Student: The target is an ABM domain-containing protein from the Terrabacteria group.

Target sequence: MVTEVAIFIALPGKEEELGQGIIQGIEFIRQHPECISANATRCLEKPGRYMLSVVWSSLEAHVNDFRNSALFAQWRAPINGLFEEKPEVYHYQAY

Starting binder: SLEEFRRKAEQITNNLIKLLIEVTKSYIQSVEKAIKSGKSSSKEDGLKEAIKNTKKFVAVVVILIEGFIENMETAIREALGLPPPKDSKKQA

Predicted starting complex, target first:
């Protein structure tokens, strides 16, 4: 079980559109059989900065299975082109 | 080896075809619903919804094609003995 934390930073003028796109797209992440939970939060200090938190059954469930699924494309469709390239993505595990 | 590349390339291509079929079926169902709703209430609203769903479908297909290209580049680099792409287009 691992937690994906992804940071999306909106392009200038796309702050609200990105937030709405994440709300629409996150439902496709939640449909994945290996997704335990998915949540999105916004940064209070920096408008247009969003944090996606997804609990996956395994690292491979995210980076292999989900990434190569139709659900991934459906998740990304409402947000592609709205954020700065190379979102920061890390995976965390209980210790 | 070129045999290993061929096997991977066929798998990547077959997966794209499978994914395209999957999203196409979902798309057609969404348009059928829009047509049915439009016939029973507002034909103009039904058309507007169907066109909106068609635009969403195209966006999904583009992302699937981009993933296919990235997977093929990785396979080609491996066959050439090159390191994987440093491209950040992945992950989230």
């Amino acid at each position: 079980m691992v937690t994906e934390v992804a940071i999306f930073i909106a392009l200038p003028g796309k702050e609200e559109e990105l937030g709405q796109g994440i709300i629409q797209g996150i439902e496709f992440i939640r449909q994945h059989p290996e997704c335990i939970s998915a949540n999105a939060t916004r940064c209070l200090e920096k408008p247009g900065r969003y944090m996606l938190s997804v609990v996956w059954s395994s690292l491979e469930a995210h980076v292999n299975d989900f990434r190569n699924s139709a659900l991934f494309a459906q998740w990304r469709a409402p947000i592609n082109g709205l954020f700065e390239e190379k979102p920061e993505v890390y995976h965390y595990q209980a210790y | 080896s070129l045999e290993e590349f061929r096997r991977k390339a066929e798998q990547i291509t077959n997966n794209l075809i499978k994914l395209l079929i999957e999203v196409t079926k979902s798309y057609i169902q969404s348009v059928e619903k829009a047509i049915k709703s439009g016939k029973s209430s507002s034909k103009e609203d039904g058309l507007k919804e169907a066109i909106k769903n068609t635009k969403k479908f195209v966006a999904v297909v583009v992302i699937l094609i981009e993933g296919f290209i990235e997977n093929m580049e990785t396979a080609i680099r491996e066959a050439l003995g090159l390191p994987p792409p440093k491209d950040s287009k992945k992950q989230a």

All structures and outcomes here are computed predictions, and real binding may differ.

What happens in the first trial, with binder mutations N15E and E22R?

Tutor: Predicted affinity falls sharply, so the start remains the reference, our best design so far. On helix 1, N15 only grazes target N68, as E22 does target A70. The variant cannot be placed reliably on the target, so its contacts offer no explanation.

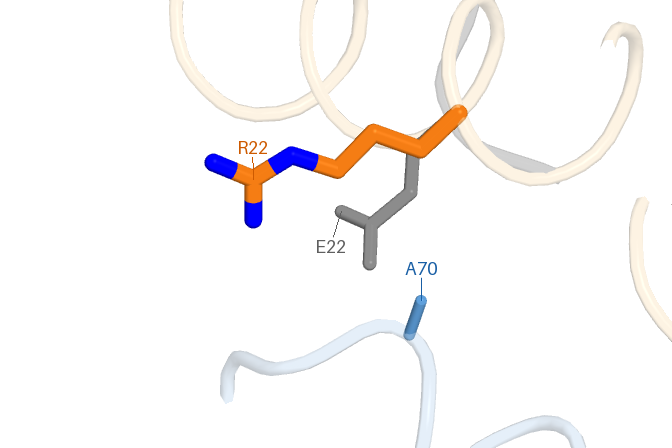
E22R near target A70, with the variant overlaid on the earlier pose (old side chain gray, new one orange, target residues blue). Each close-up shows one of several predicted models, with close polar atoms joined by dashes; the text goes by what most predictions agree on, which may be fewer bonds.

Student: What about K56L, on helix 2?

Tutor: Predicted affinity rises, and this becomes the reference. The lysine has no stable partner, whereas leucine rests against target A77 and P78. That small nonpolar patch probably suits a hydrocarbon side chain better than a charged one.

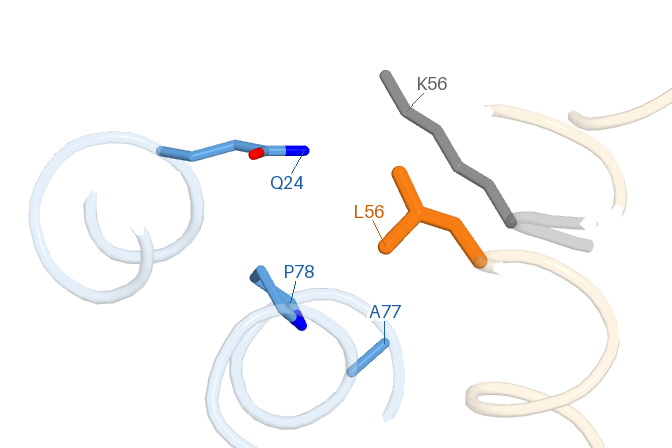
K56L with target Q24, A77 and P78.

Student: And I63H with E70K, on the same helix?

Tutor: The pair is predicted to be strongly deleterious. I63 lies against target F72, A73, R76, A77 and N80; the more polar histidine hydrogen-bonds to N80 but loses A77. E70K removes a salt bridge to target R67 and puts a like charge nearby. Either mutation could be responsible.

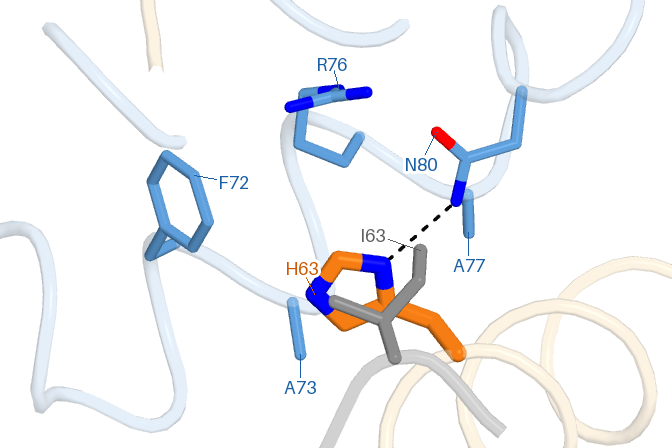
I63H with target F72, A73, R76, A77 and N80.

Student: How does I63V fare with A92N, at the end of the binder's tail loop?

Tutor: Predicted affinity hardly moves, so the reference stays. Valine keeps most of isoleucine's packing but no longer reaches target F72, while N92 adds a hydrogen bond to target E4. Elsewhere, binder E66 bonds to target N80 and binder E70 loses its salt bridge. Gains and losses may cancel.

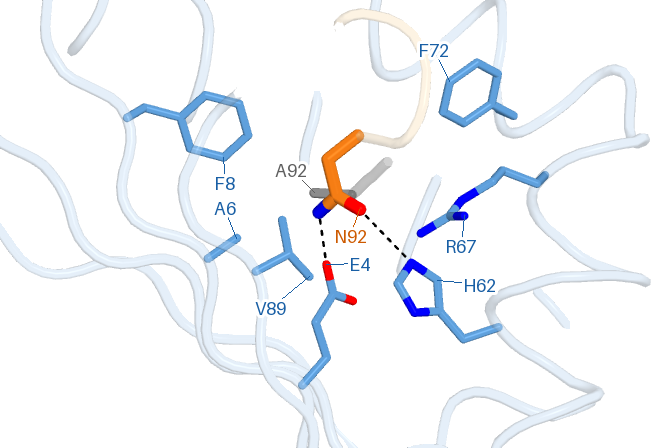
A92N with surrounding target residues, including E4 and F8.

Student: What do L64P and E70A do?

Tutor: They lower predicted affinity. Proline keeps little of leucine's contact with target A73, and alanine cannot form the salt bridge to target R67. Packing on target A70, A77 and P78 also suffers. Proline may distort helix 2, though the trial does not separate the mutations.

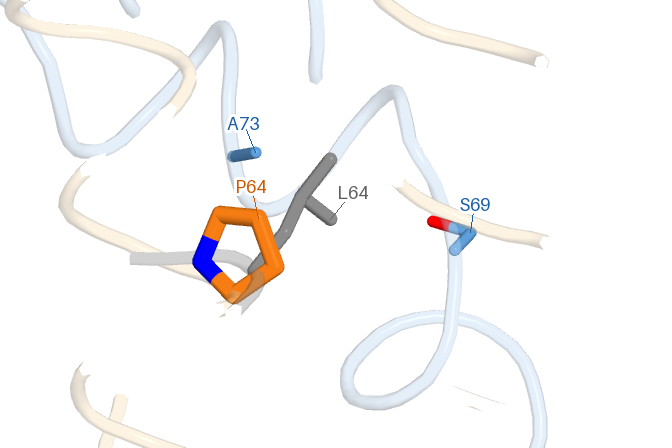
L64P with target S69 and A73.

Student: And S88Y, in the tail?

Tutor: It is predicted to be neutral. The backbone hydrogen bond from S88 to target R67 disappears and tyrosine finds no lasting partner, suggesting that this bond is dispensable.

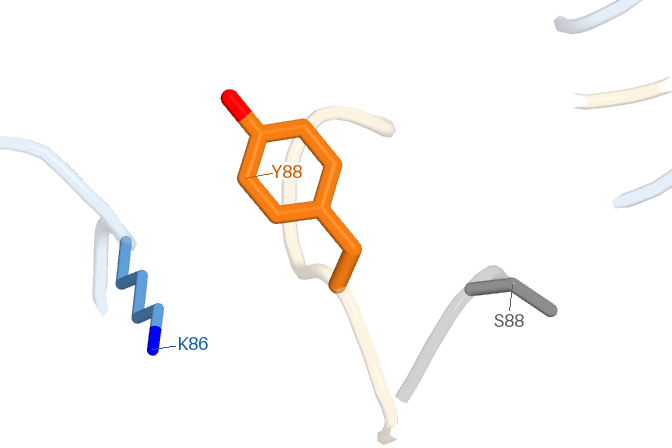
S88Y with target K86.

Student: What comes of L19T with K52Y?

Tutor: The pair is predicted to be beneficial, and both enter the reference. On helix 1, threonine keeps leucine's contacts with target S69 and A70. On helix 2, tyrosine hydrogen-bonds to target Q24, which lysine only brushes. Binder N15 also gains a hydrogen bond to the backbone of target N68, and binder V23 meets target Q74. Perhaps the smaller threonine lets helix 1 settle, but neither mutation can take sole credit.

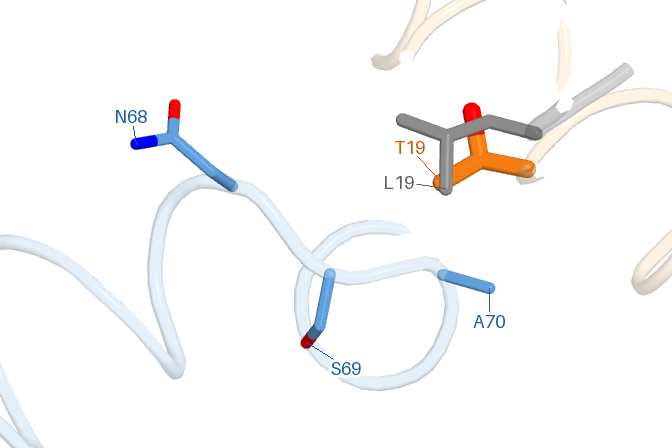
L19T with target N68, S69 and A70.

Student: How about V60A and K90L?

Tutor: Predicted affinity rises, making this the new reference. On helix 2, alanine keeps contact with target A73 but gives up Q74. In the tail, K90 merely skims target K86, P87 and V89, whereas leucine nestles against target R67 and F72 and makes a backbone hydrogen bond to R67. That hydrophobic packing is a plausible cause, although V60A may contribute.

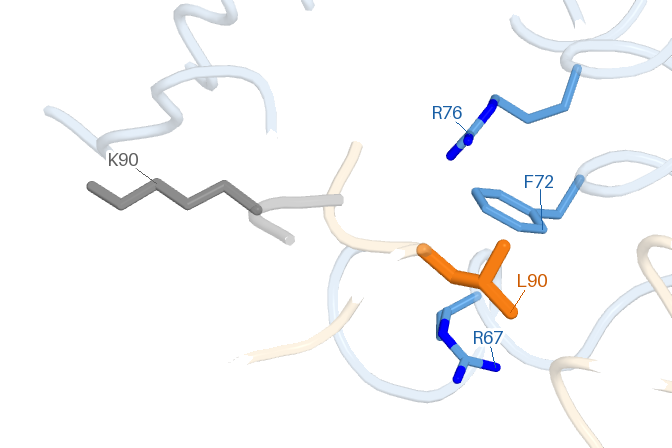
K90L with target R67, F72 and R76, the old binder overlaid on the new pose.

Student: What about S26H with Q91Y?

Tutor: The predicted effect is neutral. Position 26, on helix 1, trades a hydrogen bond to target Q74 for packing on target F28. Tyrosine lies against target V89 as glutamine does, with no evident benefit from its ring.

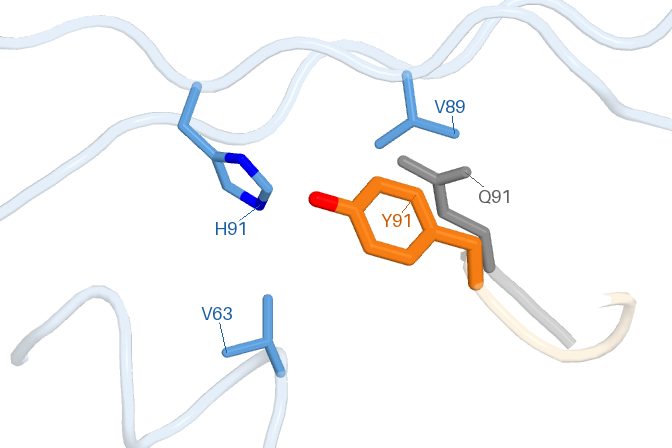
Q91Y with target V63, V89 and H91.

Student: And E22R by itself?

Tutor: Predicted affinity is about the same. Both side chains touch target A70, presumably through their carbon stems, whatever their charge. This casts suspicion on N15E in the first trial, though the reference has changed since.

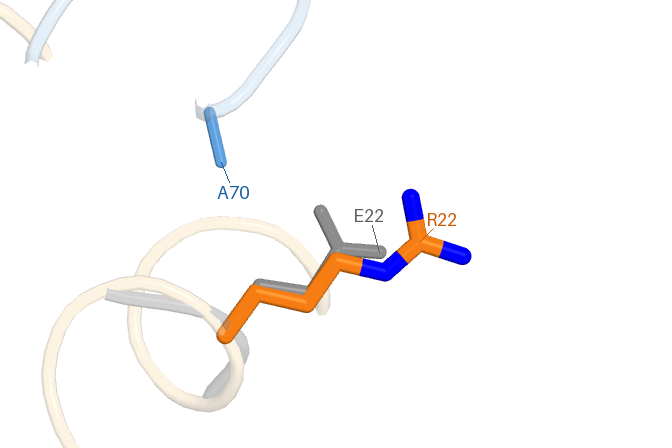
E22R with target A70.

Student: What happens with T19I and D87Q?

Tutor: Predicted affinity falls. Isoleucine still meets target S69 and A70, but binder E22 loses target A70 and binder V23 loses target Q74, so its bulk may displace helix 1. In the tail, uncharged glutamine stays against target K86 without aspartate's salt bridge.

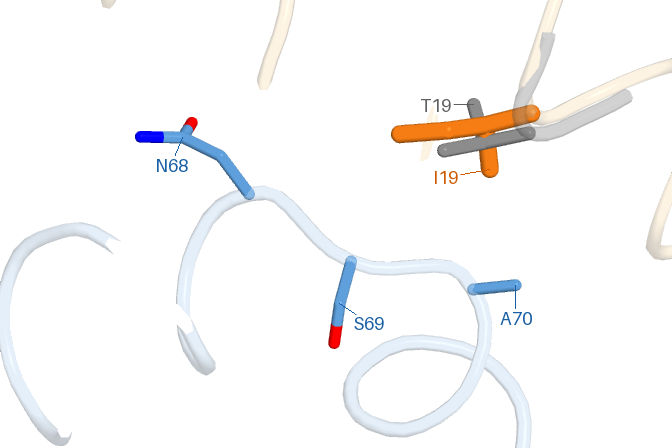
T19I with target N68, S69 and A70.

Student: And G67N, on helix 2, with Q91N?

Tutor: Together they are predicted to be neutral. Glycine scarcely reaches target R67, while asparagine hydrogen-bonds to it and to target N68. Binder N91 adds a bond to the backbone of target P87, but binder L90 loses its backbone bond. Exposed hydrogen bonds often gain little because they replace bonds to water, which may apply here.

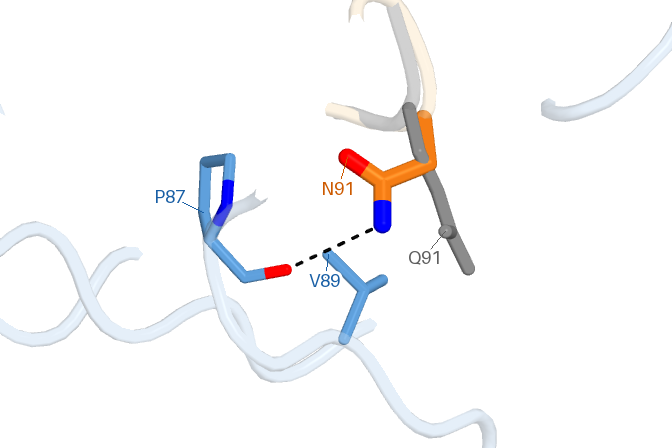
Q91N with target P87 and V89.

Student: What does Y52T do?

Tutor: It leaves predicted affinity essentially unchanged, although threonine loses both the hydrogen bond and the packing with target Q24. The earlier gain may therefore owe more to L19T, or to removing lysine, than to tyrosine's contacts.

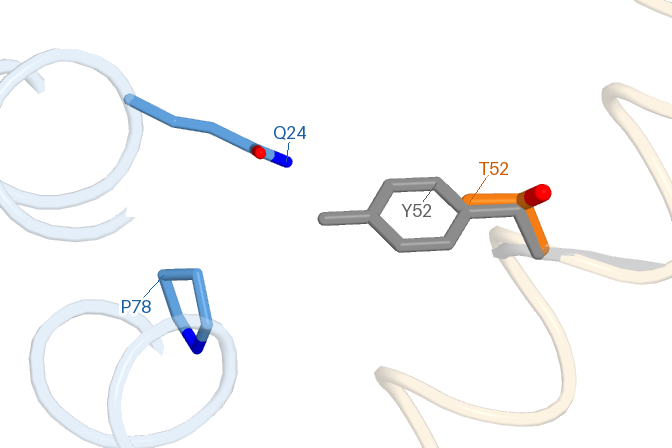
Y52T with target Q24 and P78.

Student: How do T19S and N71L fare?

Tutor: They are predicted to be deleterious. Serine, lacking threonine's methyl group, loses target S69. On helix 2, leucine touches target N68 but cannot hydrogen-bond as N71 does, and binder N15 loses its bond to that residue too. Both the thinner packing and the missing polar partners could matter.

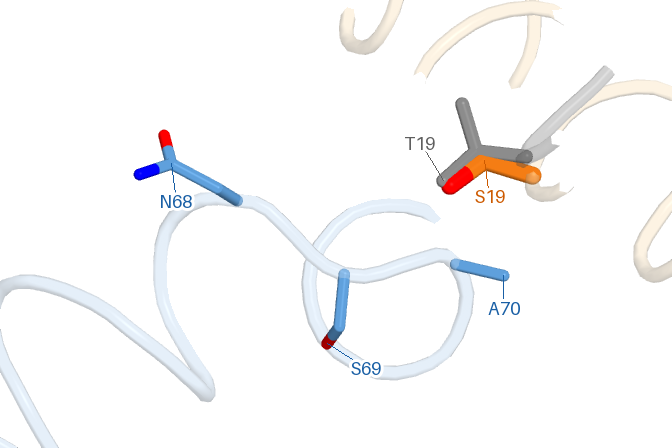
T19S with target N68, S69 and A70.

Student: What about Y52K with A92Q?

Tutor: Predicted affinity falls. Lysine hardly reaches target Q24. Position 92 exchanges a backbone hydrogen bond to target R76 for contacts with target E4, L52, H62 and W75, including a hydrogen bond to W75. Since Y52T is tolerated, losing tyrosine is an unlikely explanation; lysine's charge or the cost of fitting glutamine may be responsible.

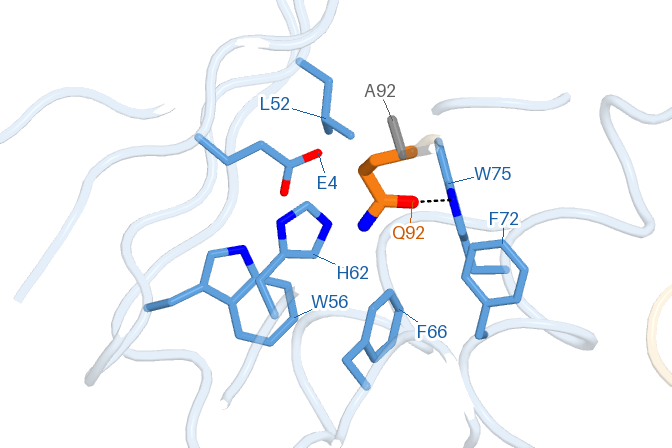
A92Q with nearby target residues, including E4, L52, H62 and W75.

Student: And G67Y with S88Y?

Tutor: This combination is predicted to be deleterious. Y67 lies against target R67 and N68 and hydrogen-bonds to the latter, but binder N71 loses its own bond to N68 and binder L90 its packing on R67. Position 88 stays marginal. As S88Y is neutral in an earlier reference, crowding by Y67 is the likelier cause.

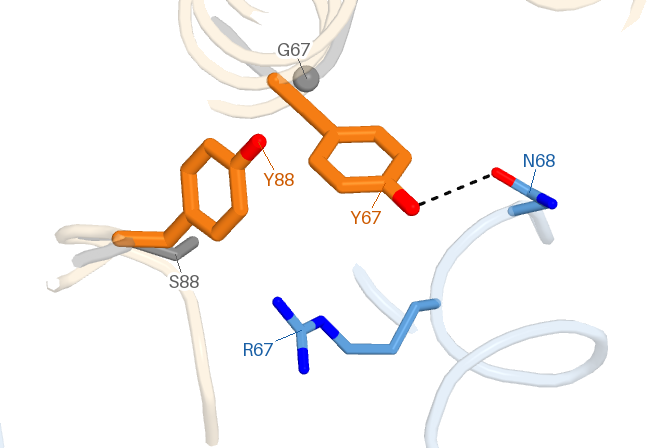
G67Y and S88Y with target R67 and N68.

Student: What is the effect of L64F?

Tutor: Predicted affinity falls steeply. Phenylalanine keeps leucine's contact with target A73 and adds target A70, so the contacts alone do not explain it. The rigid ring may be too large for the space between helix 2 and the target's helix.

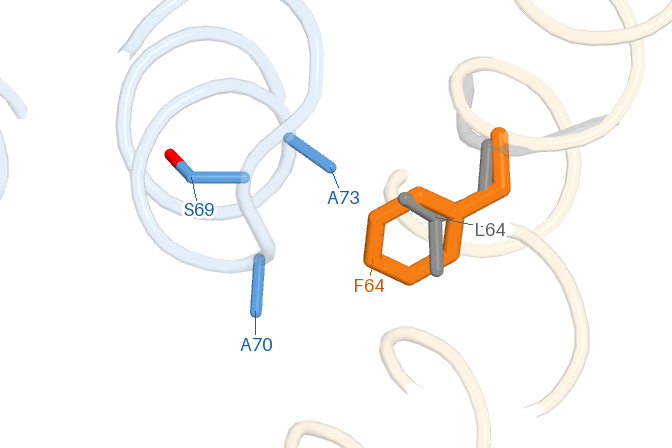
L64F with target S69, A70 and A73.

Student: And Q91I?

Tutor: Predicted affinity holds steady. Isoleucine keeps the contact with target V89 and gains a backbone hydrogen bond to target H62. Meanwhile, target R67 loses binder L90 but bonds to binder N71, so the tail seems to have comparable alternative arrangements.

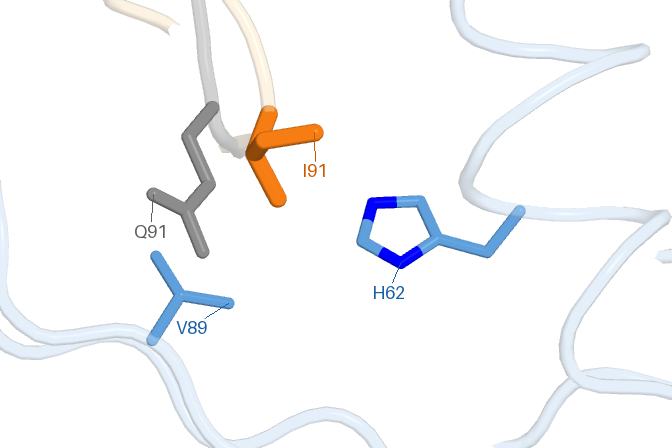
Q91I with target H62 and V89.

Student: What about D87N with K89R?

Tutor: These tail mutations are predicted to be neutral. Asparagine touches target K86 without the salt bridge, while position 89 swaps a backbone bond to target R76 for a salt bridge to target E85. One charge pair may compensate for the other.

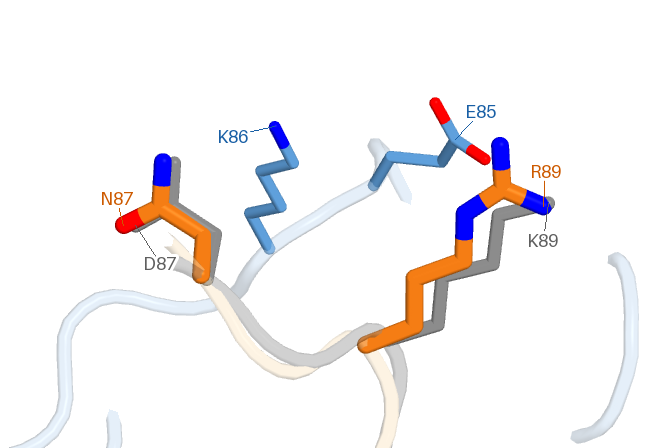
K89R and D87N with target E85 and K86.

Student: Which design is best overall?

Tutor: The one carrying L19T, K52Y, K56L, V60A and K90L. Its predicted affinity is far above the start's, and its interface is modelled with confidence.

Its sequence: SLEEFRRKAEQITNNLIKTLIEVTKSYIQSVEKAIKSGKSSSKEDGLKEAIYNTKLFVAAVVILIEGFIENMETAIREALGLPPPKDSKLQA

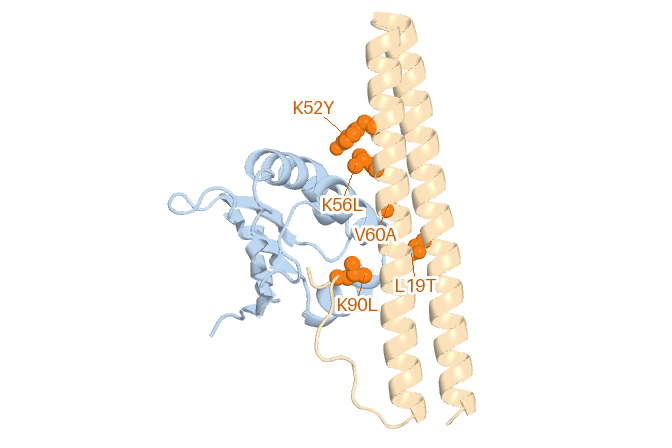
The whole final complex, with the target pale blue, the binder pale orange and side chains that differ from the start as orange spheres.

Student: So what does this target want from a binder?

Tutor: The predictions favor modestly sized nonpolar side chains along helix 2, where L56, A59, A60, I63 and L64 cover the target surface around F72, A73, A77 and P78. The clearest evidence is for leucine at 56 and 64, each tested by a single mutation.

Around that core, they favor binder T19 against target S69 and A70, binder N15 and N71 as hydrogen-bond partners for target N68, acidic binder E70 opposite target R67, and hydrophobic binder L90 against target R67 and F72. These preferences rest on paired mutations and are less certain. Binder positions 22, 88 and 91 appear tolerant, and 52 accepts tyrosine or threonine.

The predictions argue against phenylalanine at binder position 64 and, more tentatively, proline there, histidine at 63, a large ring at 67, an acid at 15 and lysine at 70. Extra contacts alone do not reliably raise predicted affinity.